The target is the FlgN protein from Rhabdochlamydia.

Target sequence: MASQKNWNQLHEEIKINLQKEVYLMRELLANLHQEILDKEHSMQIMQQRQSLLERLNQARELRLVATQKLETLIDPSNKDLKLEQIMPLDDEQTTEVLSLNDQLGALTKKMNQQNIDNQSSLKQQRRLKPKSPRKKTAIATEEKNTSQ

Starting binder: MDELEYLIYSLSFLVKITPTDSKGSSKYKKLKELEKKVEELFEEFIKAGNDKKKKKEIEKKLDELKDEFISIV

Computed backbone of the complex, before any changes:
């Protein structure tokens, strides 16, 4: 009774914190997308990102602590168990936890790609910036022939 | 923000968001070590100021850390 209740509580902690991690990763993805859309608020976007990262780390730490406790309950000498090894496969809660973990993996791939896209976008903007605006004037004609 | 500074920050971000399963896992340990190396590289960047020779060294180290990240994920 008591160890089954403790077992269930630890799995619930893992699920709740996985849900928070998925939510925060989606917010981080939106934040990264906003970076290339709104250059006027770049400082606010970076500050928000830092806050989201801190919250993600807090949720992750709680999940990892709960996982570590479950590993100890299964095999006190083995500290490198995978999530599938500590959950019954035919439990609906276990299935939900594994699905959330898969969602984290998918979001991580999207974040990696968005980060690459943002780096490329910022490089393009920097190269276009030095286009000489000195419109010579008076005589001004088109000058897009210079690049920088 | 300086382009090199942004690239270092971007790697730090990617390392921090990468999920892990267990504190005992090889992936967790490698990611934590990499996170520390990227933080140290950022400190080197701040200390380098306008020293172009040091910045070129930092760019090379950053490329190595990027390769390390790819090998982990």
């Amino acid at each position: 009774m008591a160890s089954q209740k403790n077992w269930n509580q630890l799995h619930e902690e893992i699920k709740i914190n996985l849900q928070k991690e998925v939510y925060l990763m989606r917010e981080l993805l939106a934040n990264l997308h906003q970076e290339i859309l709104d250059k006027e608020h770049s400082m606010q976007i970076m500050q928000q990102r830092q806050s989201l990262l801190e919250r993600l780390n807090q949720a992750r730490e709680l999940r990892l602590v709960a996982t570590q406790k479950l590993e100890t309950l299964i095999d006190p000498s083995n500290k490198d168990l995978k999530l599938e090894q500590i959950m019954p496969l035919d439990d609906e809660q276990t299935t939900e936890v594994l699905s959330l973990n898969d969602q984290l993996g998918a979001l991580t791939k999207k974040m990696n790609q968005q980060n690459i896209d943002n780096q490329s976008s910022l490089k393009q903007q920097r190269r276009l910036k030095p286009k000489s605006p000195r419109k010579k004037t008076a005589i001004a004609t088109e000058e897009k022939n210079t690049s920088q | 923000m300086d382009e090199l500074e942004y690239l270092i920050y971007s790697l730090s971000f990617l390392v921090k968001i990468t999920p892990t399963d267990s504190k005992g896992s090889s992936k967790y340990k490698k990611l934590k070590e990499l996170e520390k190396k990227v933080e140290e590289l950022f400190e080197e960047f701040i200390k380098a100021g306008n020293d172009k020779k040091k910045k070129k060294e930092i760019e090379k180290k950053l490329d190595e850390l990027k390769d390390e990240f790819i090998s982990i994920v």

No measurements enter this account; all structures and effects on binding are predicted.

## Mutant 1

The predicted effect of aspartate 2 to tyrosine with isoleucine 17 to leucine is severely detrimental. No reliable pose emerges. The binder's Asp2 only grazes target Arg126, whereas its Ile17, on the first helix, nestles against target Met25, Leu56 and Met111. That makes the change of branching at 17 the likelier culprit.

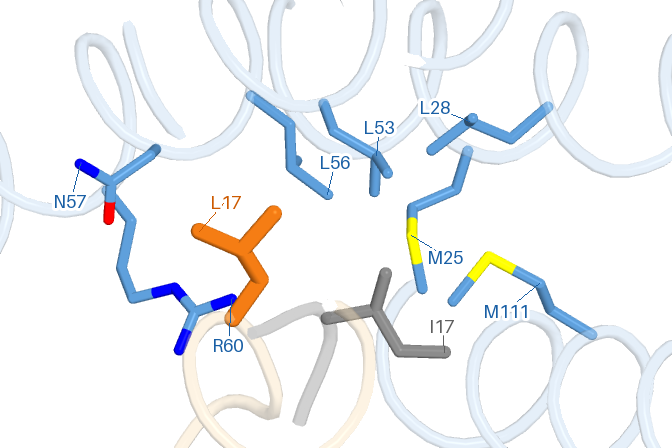
Isoleucine 17 to leucine near target Met25, Leu56 and Met111, with the old side chain gray, the new orange and target residues blue. The close-ups each come from a single predicted structure, whose polar contacts are dashed; the description keeps to bonds found in a majority of the models.

## Mutant 2

With isoleucine 17 to valine, threonine 18 to tyrosine, threonine 20 to aspartate and tyrosine 28 to methionine, modelled binding gets far worse. The smaller valine keeps target Met25 but loses Leu56 and Met111. In the following loop, the new tyrosine reaches target Thr108, but the aspartate lacks the backbone hydrogen bond to target Arg63. Although the methionine still meets target Leu64, the pose shifts and the loop loses its bonds to target Glu61 and Glu71.

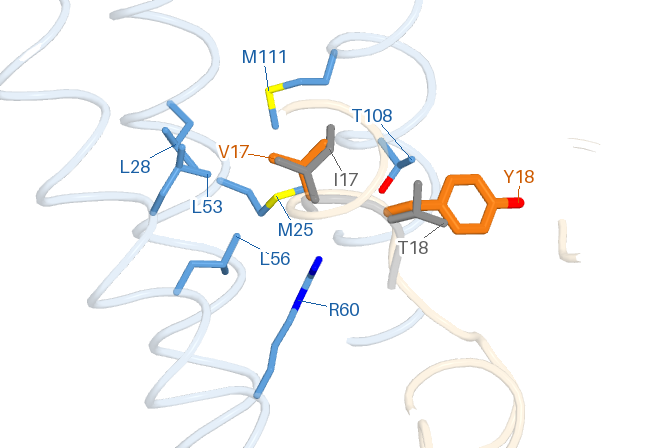
Isoleucine 17 to valine and threonine 18 to tyrosine, with target Met25, Leu56, Arg60 and Thr108.

## Mutant 3

Tyrosine 9 to valine plus aspartate 67 to lysine is predicted to make the binder bind much worse. Its placement becomes uncertain. The binder's Asp67, on the third helix, has no steady target contact, so suspicion falls on the first helix, where valine may be too short to replace tyrosine against target Met46.

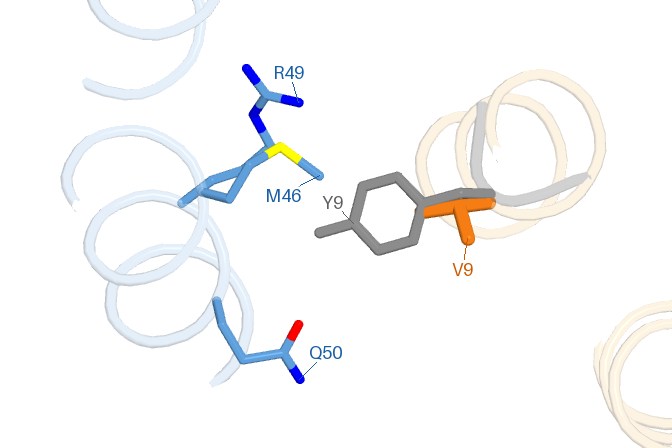
Tyrosine 9 to valine, laid onto the incumbent's pose, with target Met46, Arg49 and Gln50.

## Mutant 4

The binder with tyrosine 9 to glutamine, lysine 16 to isoleucine, isoleucine 17 to tryptophan and aspartate 21 to threonine badly underperforms the incumbent in prediction. It finds no convincing pose. Tryptophan could overcrowd the hydrophobic site at target Met25 and Leu56, though the other mutations may contribute.

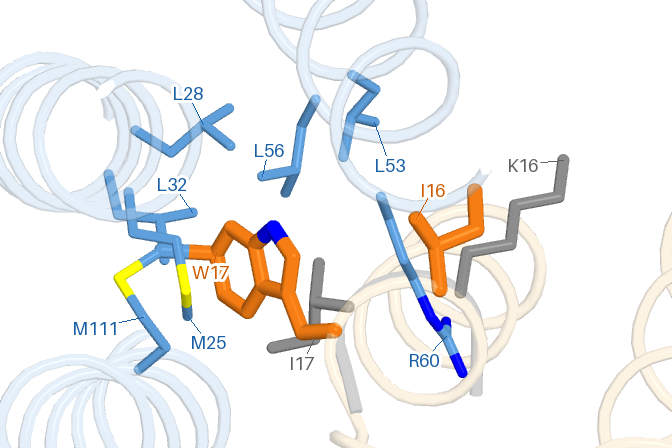
Isoleucine 17 to tryptophan and lysine 16 to isoleucine, with target Met25, Leu56, Arg60 and Met111.

## Mutant 5

The computed effect of tyrosine 9 to valine, serine 10 to methionine, glutamate 43 to asparagine and valine 73 to leucine is strongly unfavorable. The model cannot place it with confidence. Of the binder residues replaced, only Tyr9 has a substantial contact, with target Met46, and valine there recurs from mutant 3.

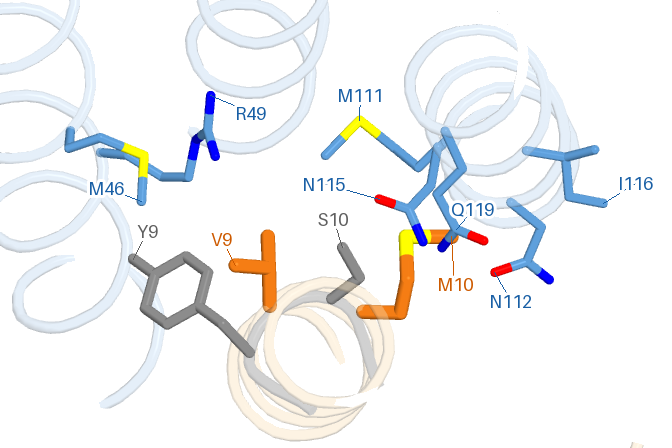
Tyrosine 9 to valine and serine 10 to methionine, laid onto the incumbent's pose, with target Met46, Arg49 and Asn115.

## Mutant 6

When it comes to glutamate 3 to glutamine, phenylalanine 13 to threonine, serine 22 to asparagine and tyrosine 28 to phenylalanine, predicted binding falls sharply. There is no dependable pose. Glutamine lacks the charge that pairs with target Arg126, and threonine is a poor substitute for a ring lying against target Leu32, Arg49, Leu53 and Met111. Either could be costly.

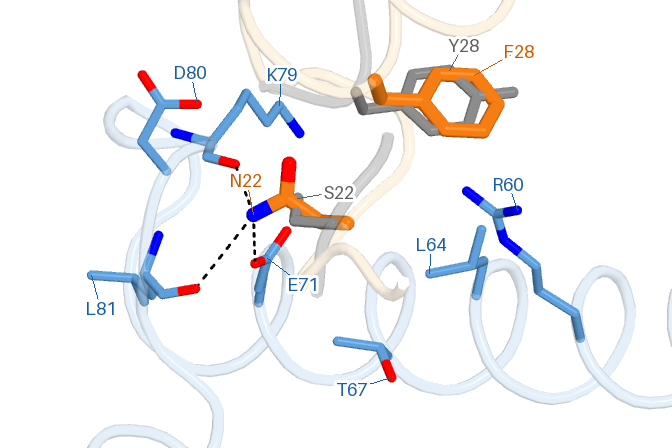
Serine 22 to asparagine and tyrosine 28 to phenylalanine, with target Leu64, Glu71 and Lys79.

## Mutant 7

Leucine 14 to histidine with serine 22 to proline makes the binder bind far worse in the model. Docking is unresolved. Histidine may fit poorly where leucine rests against target Asn112 and Asn115. In the loop, proline cannot donate hydrogen bonds, which may disrupt the links to target Glu71 and the Lys79 backbone.

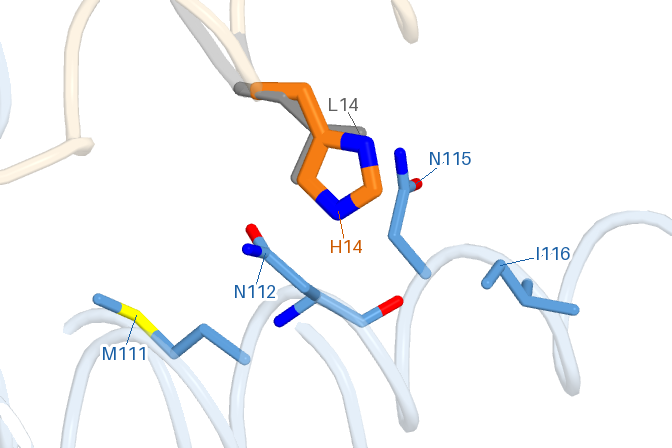
Leucine 14 to histidine, with target Met111, Asn112 and Asn115.

## Mutant 8

The binder with serine 10 to methionine, threonine 18 to isoleucine, glutamate 43 to asparagine and valine 73 to leucine is predicted to outbind the incumbent. All four mutations are carried forward. Where serine only skims the target, methionine extends from the first helix to target Leu32 and Asn115, plausibly filling spare room. The binder's Phe13 trades target Leu32 for Leu28. The isoleucine preserves a backbone hydrogen bond to target Arg60, while the other two positions contribute little contact.

Mutant 5 shares three of these mutations, so its deficit points to valine 9, or to the absence of isoleucine 18.

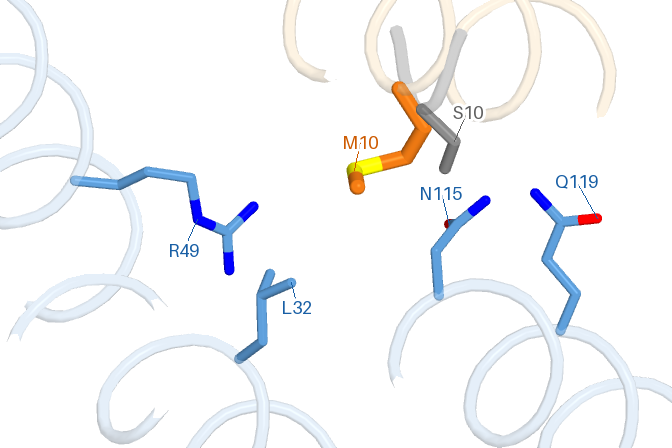
Serine 10 to methionine, with target Leu32, Arg49, Asn115 and Gln119.

## Mutant 9

The predicted effect of threonine 20 to valine with phenylalanine 69 to glutamine is favorable. This becomes the incumbent. Valine keeps the loop's backbone bond to target Arg63 and, with a methyl in place of the hydroxyl, adds packing against target Leu64. On the third helix, glutamine hydrogen-bonds to target Asn112, which phenylalanine only brushes. Both changes suit their partners and may share the credit, outweighing a lost bond from binder Ser22 to target Lys79.

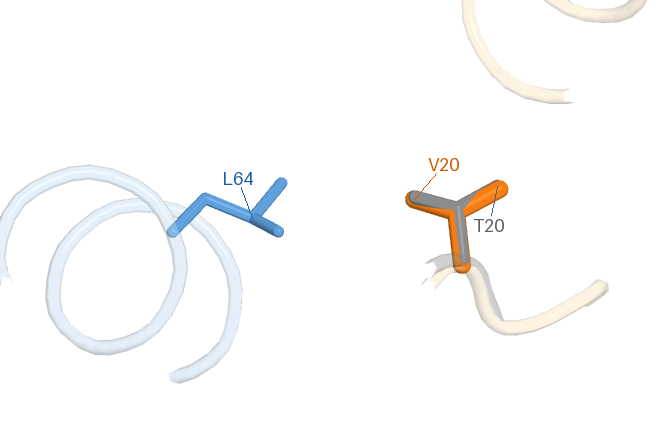
Threonine 20 to valine, beside target Leu64.

## Mutant 10

With aspartate 21 to glutamate and serine 25 to alanine, both in the loop, computed binding gets much worse. Aspartate hydrogen-bonds to target Asn101; glutamate has the same charge but misses the bond, suggesting that length matters. Position 25 remains marginal, near target Asp80. The pose also moves, parting binder Tyr9 from its hydrogen bond with target Arg49.

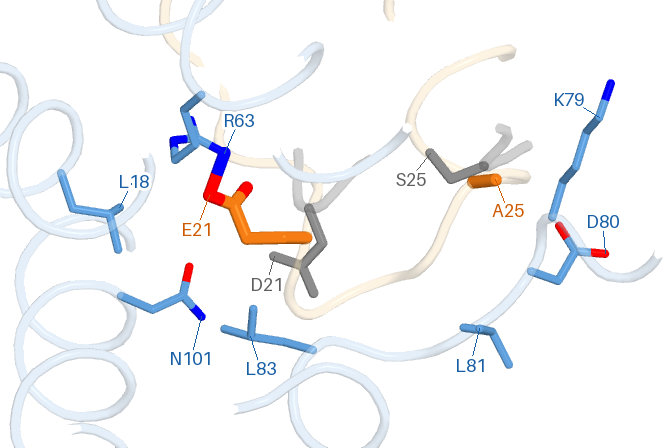
Aspartate 21 to glutamate and serine 25 to alanine, with target Arg63, Asp80 and Asn101.

## Mutant 11

Glutamate 3 to arginine plus serine 25 to leucine is expected to weaken binding greatly. The salt bridge to target Arg126 gives way to a positive charge near target Lys123, so attraction probably turns into repulsion. The leucine finds no steady partner, and binder Lys23 loses target Glu61 and Leu64.

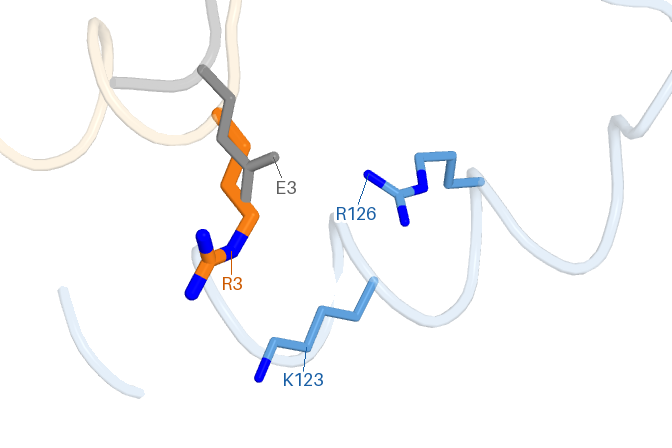
Glutamate 3 to arginine, with target Lys123 and Arg126.

## Mutant 12

The binder with isoleucine 18 to threonine and isoleucine 70 to lysine roughly matches the incumbent in prediction. Neither mutation is kept. Position 18 bonds to target Arg60 through its backbone, which either residue supplies, and position 70 has no steady contact. This suggests isoleucine 18 matters little, strengthening the case against valine 9 in mutant 5.

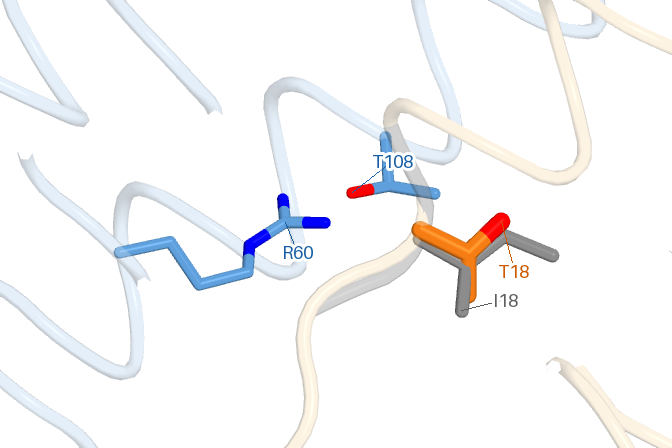
Isoleucine 18 to threonine, with target Arg60 and Thr108.

## Mutant 13

The modelled effect of glutamate 3 to tryptophan with phenylalanine 13 to glycine is heavily detrimental. No trustworthy pose remains. Tryptophan cannot form the salt bridge to target Arg126. Glycine removes the ring that meets target Leu28, Arg49 and Met111, and may also loosen the binder's first helix.

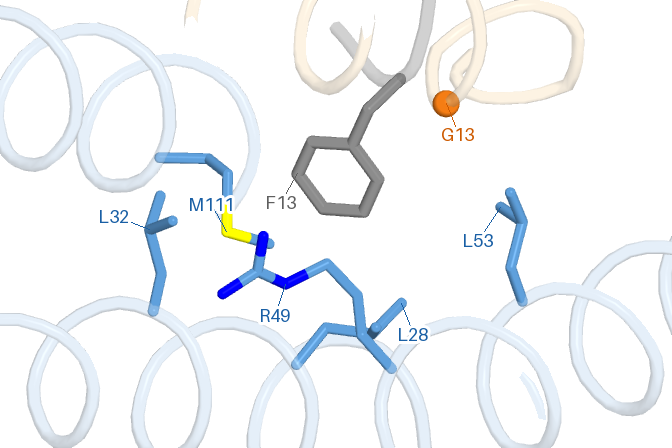
Phenylalanine 13 to glycine, laid onto the incumbent's pose, with target Leu28, Arg49 and Met111.

## Mutant 14

As for phenylalanine 13 to serine with lysine 16 to arginine, predicted binding gets far worse. The arrangement of the complex is uncertain. Arginine retains the charge and long chain of the lysine beside target Leu53, so the likelier trouble is a small, polar serine in the ring's largely hydrophobic site.

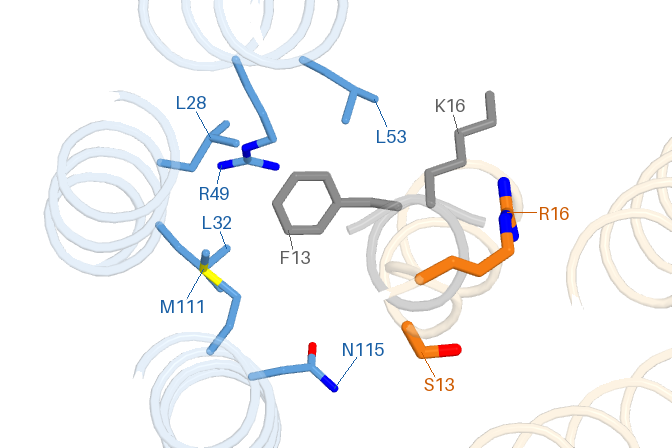
Lysine 16 to arginine and phenylalanine 13 to serine, laid onto the incumbent's pose, with target Leu28, Leu53 and Met111.

## Mutant 15

Tyrosine 9 to isoleucine, methionine 10 to glutamine, lysine 16 to methionine and glutamine 69 to asparagine together leave predicted binding about where it was. The incumbent stays. Isoleucine only grazes target Met46 and cannot hydrogen-bond to target Arg49, but the glutamine at 10 now bonds to that arginine and to target Asn115, perhaps compensating. Methionine 16 preserves the Leu53 packing and Arg60 backbone bond on the target, so charge seems dispensable there. The shorter asparagine loses the bond to target Asn112.

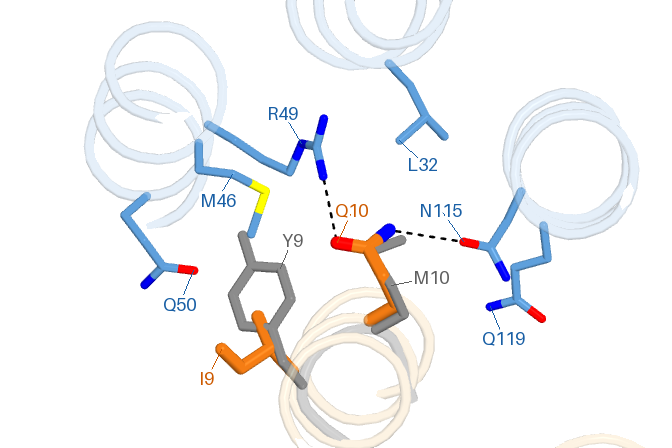
Methionine 10 to glutamine and tyrosine 9 to isoleucine, with target Leu32, Met46, Arg49 and Asn115.

## Mutant 16

The binder with phenylalanine 13 to glutamate and lysine 16 to glutamine falls far short of the incumbent in the model. It has no credible pose. Burying a carboxylate near target Leu28 and Met111 is probably costly, even with target Arg49 nearby. Position 16, having accepted methionine, is the lesser suspect.

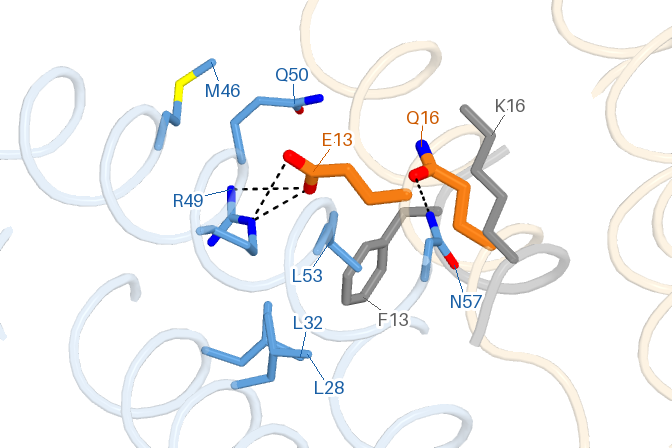
Phenylalanine 13 to glutamate and lysine 16 to glutamine, with target Leu28, Arg49 and Leu53.

## Mutant 17

The predicted effect of glutamate 3 to tryptophan, tyrosine 9 to leucine, phenylalanine 13 to tyrosine and leucine 73 to serine is very unfavorable. The binder shifts, carrying position 9 from target Met46 across to Thr108, Met111 and Asn112. Tyrosine 13 meets target Leu53 and Met111 but loses Leu28 and Arg49. The tryptophan and serine give up target Arg126 and Asn112 respectively, so the ring's added hydroxyl cannot be blamed alone.

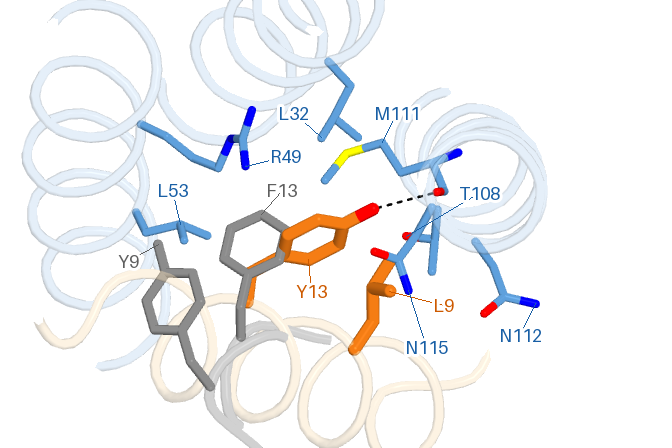
Phenylalanine 13 to tyrosine and tyrosine 9 to leucine, with target Arg49, Leu53, Thr108 and Met111.

## Mutant 18

With serine 25 to glutamine and glutamine 69 to histidine, computed binding drops steeply. No pose is well supported. Histidine may miss the hydrogen bond to target Asn112, but mutant 15 loses that too without overall harm, and the serine only brushes target Asp80. The contacts do not explain so large a fall.

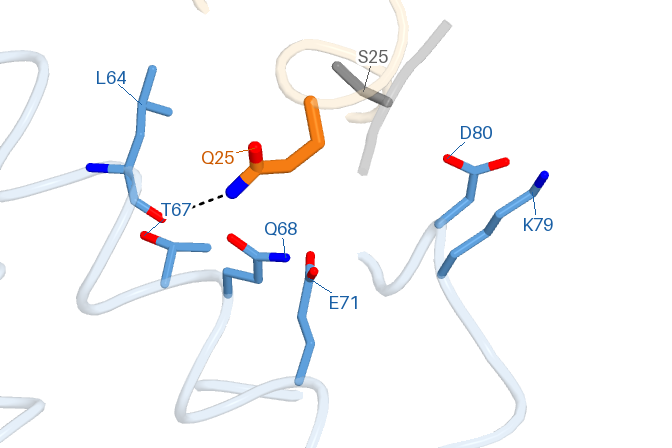
Serine 25 to glutamine, with target Glu71, Lys79 and Asp80.

## The overall best design

The best is mutant 9, predicted to bind far better than the start, with a confidently modelled interface. It carries serine 10 to methionine, threonine 18 to isoleucine, threonine 20 to valine, glutamate 43 to asparagine, phenylalanine 69 to glutamine and valine 73 to leucine.

Final binder: MDELEYLIYMLSFLVKIIPVDSKGSSKYKKLKELEKKVEELFNEFIKAGNDKKKKKEIEKKLDELKDEQISIL

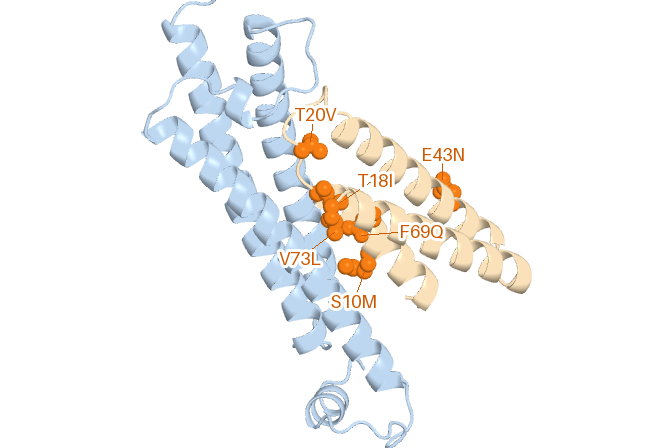
The final complex, with the target pale blue, the binder pale orange and side chains that differ from the start as orange spheres.

## What this target wants

The predictions favor a first helix with well-fitted hydrophobic side chains: binder Phe13 against target Leu28, Arg49 and Met111, binder Ile17 against target Met25 and Leu56, and binder Leu14 beside them. Binder positions 10 and 16 appear to want reach, with methionine or glutamine serving at 10 and lysine or methionine at 16. Binder Tyr9 suits target Met46 and Arg49, although isoleucine passes with glutamine next door.

Around this core, they favor binder Glu3 for target Arg126, Tyr6 for target Glu35 and Gln69 for target Asn112. The loop should keep its backbone bonds to target Arg60 and Arg63, with binder Val20 against target Leu64, Asp21 bonded to target Asn101 and Lys23 paired with target Glu61.

Since mutations always come in groups, the warnings are inferences. On the binder, the predictions argue against small or charged residues at 13, reshaping 17, valine at 9, a longer acid at 21 and losing the negative charge at 3. Every mutant replacing Ser25 also fares badly, for reasons its contacts leave open.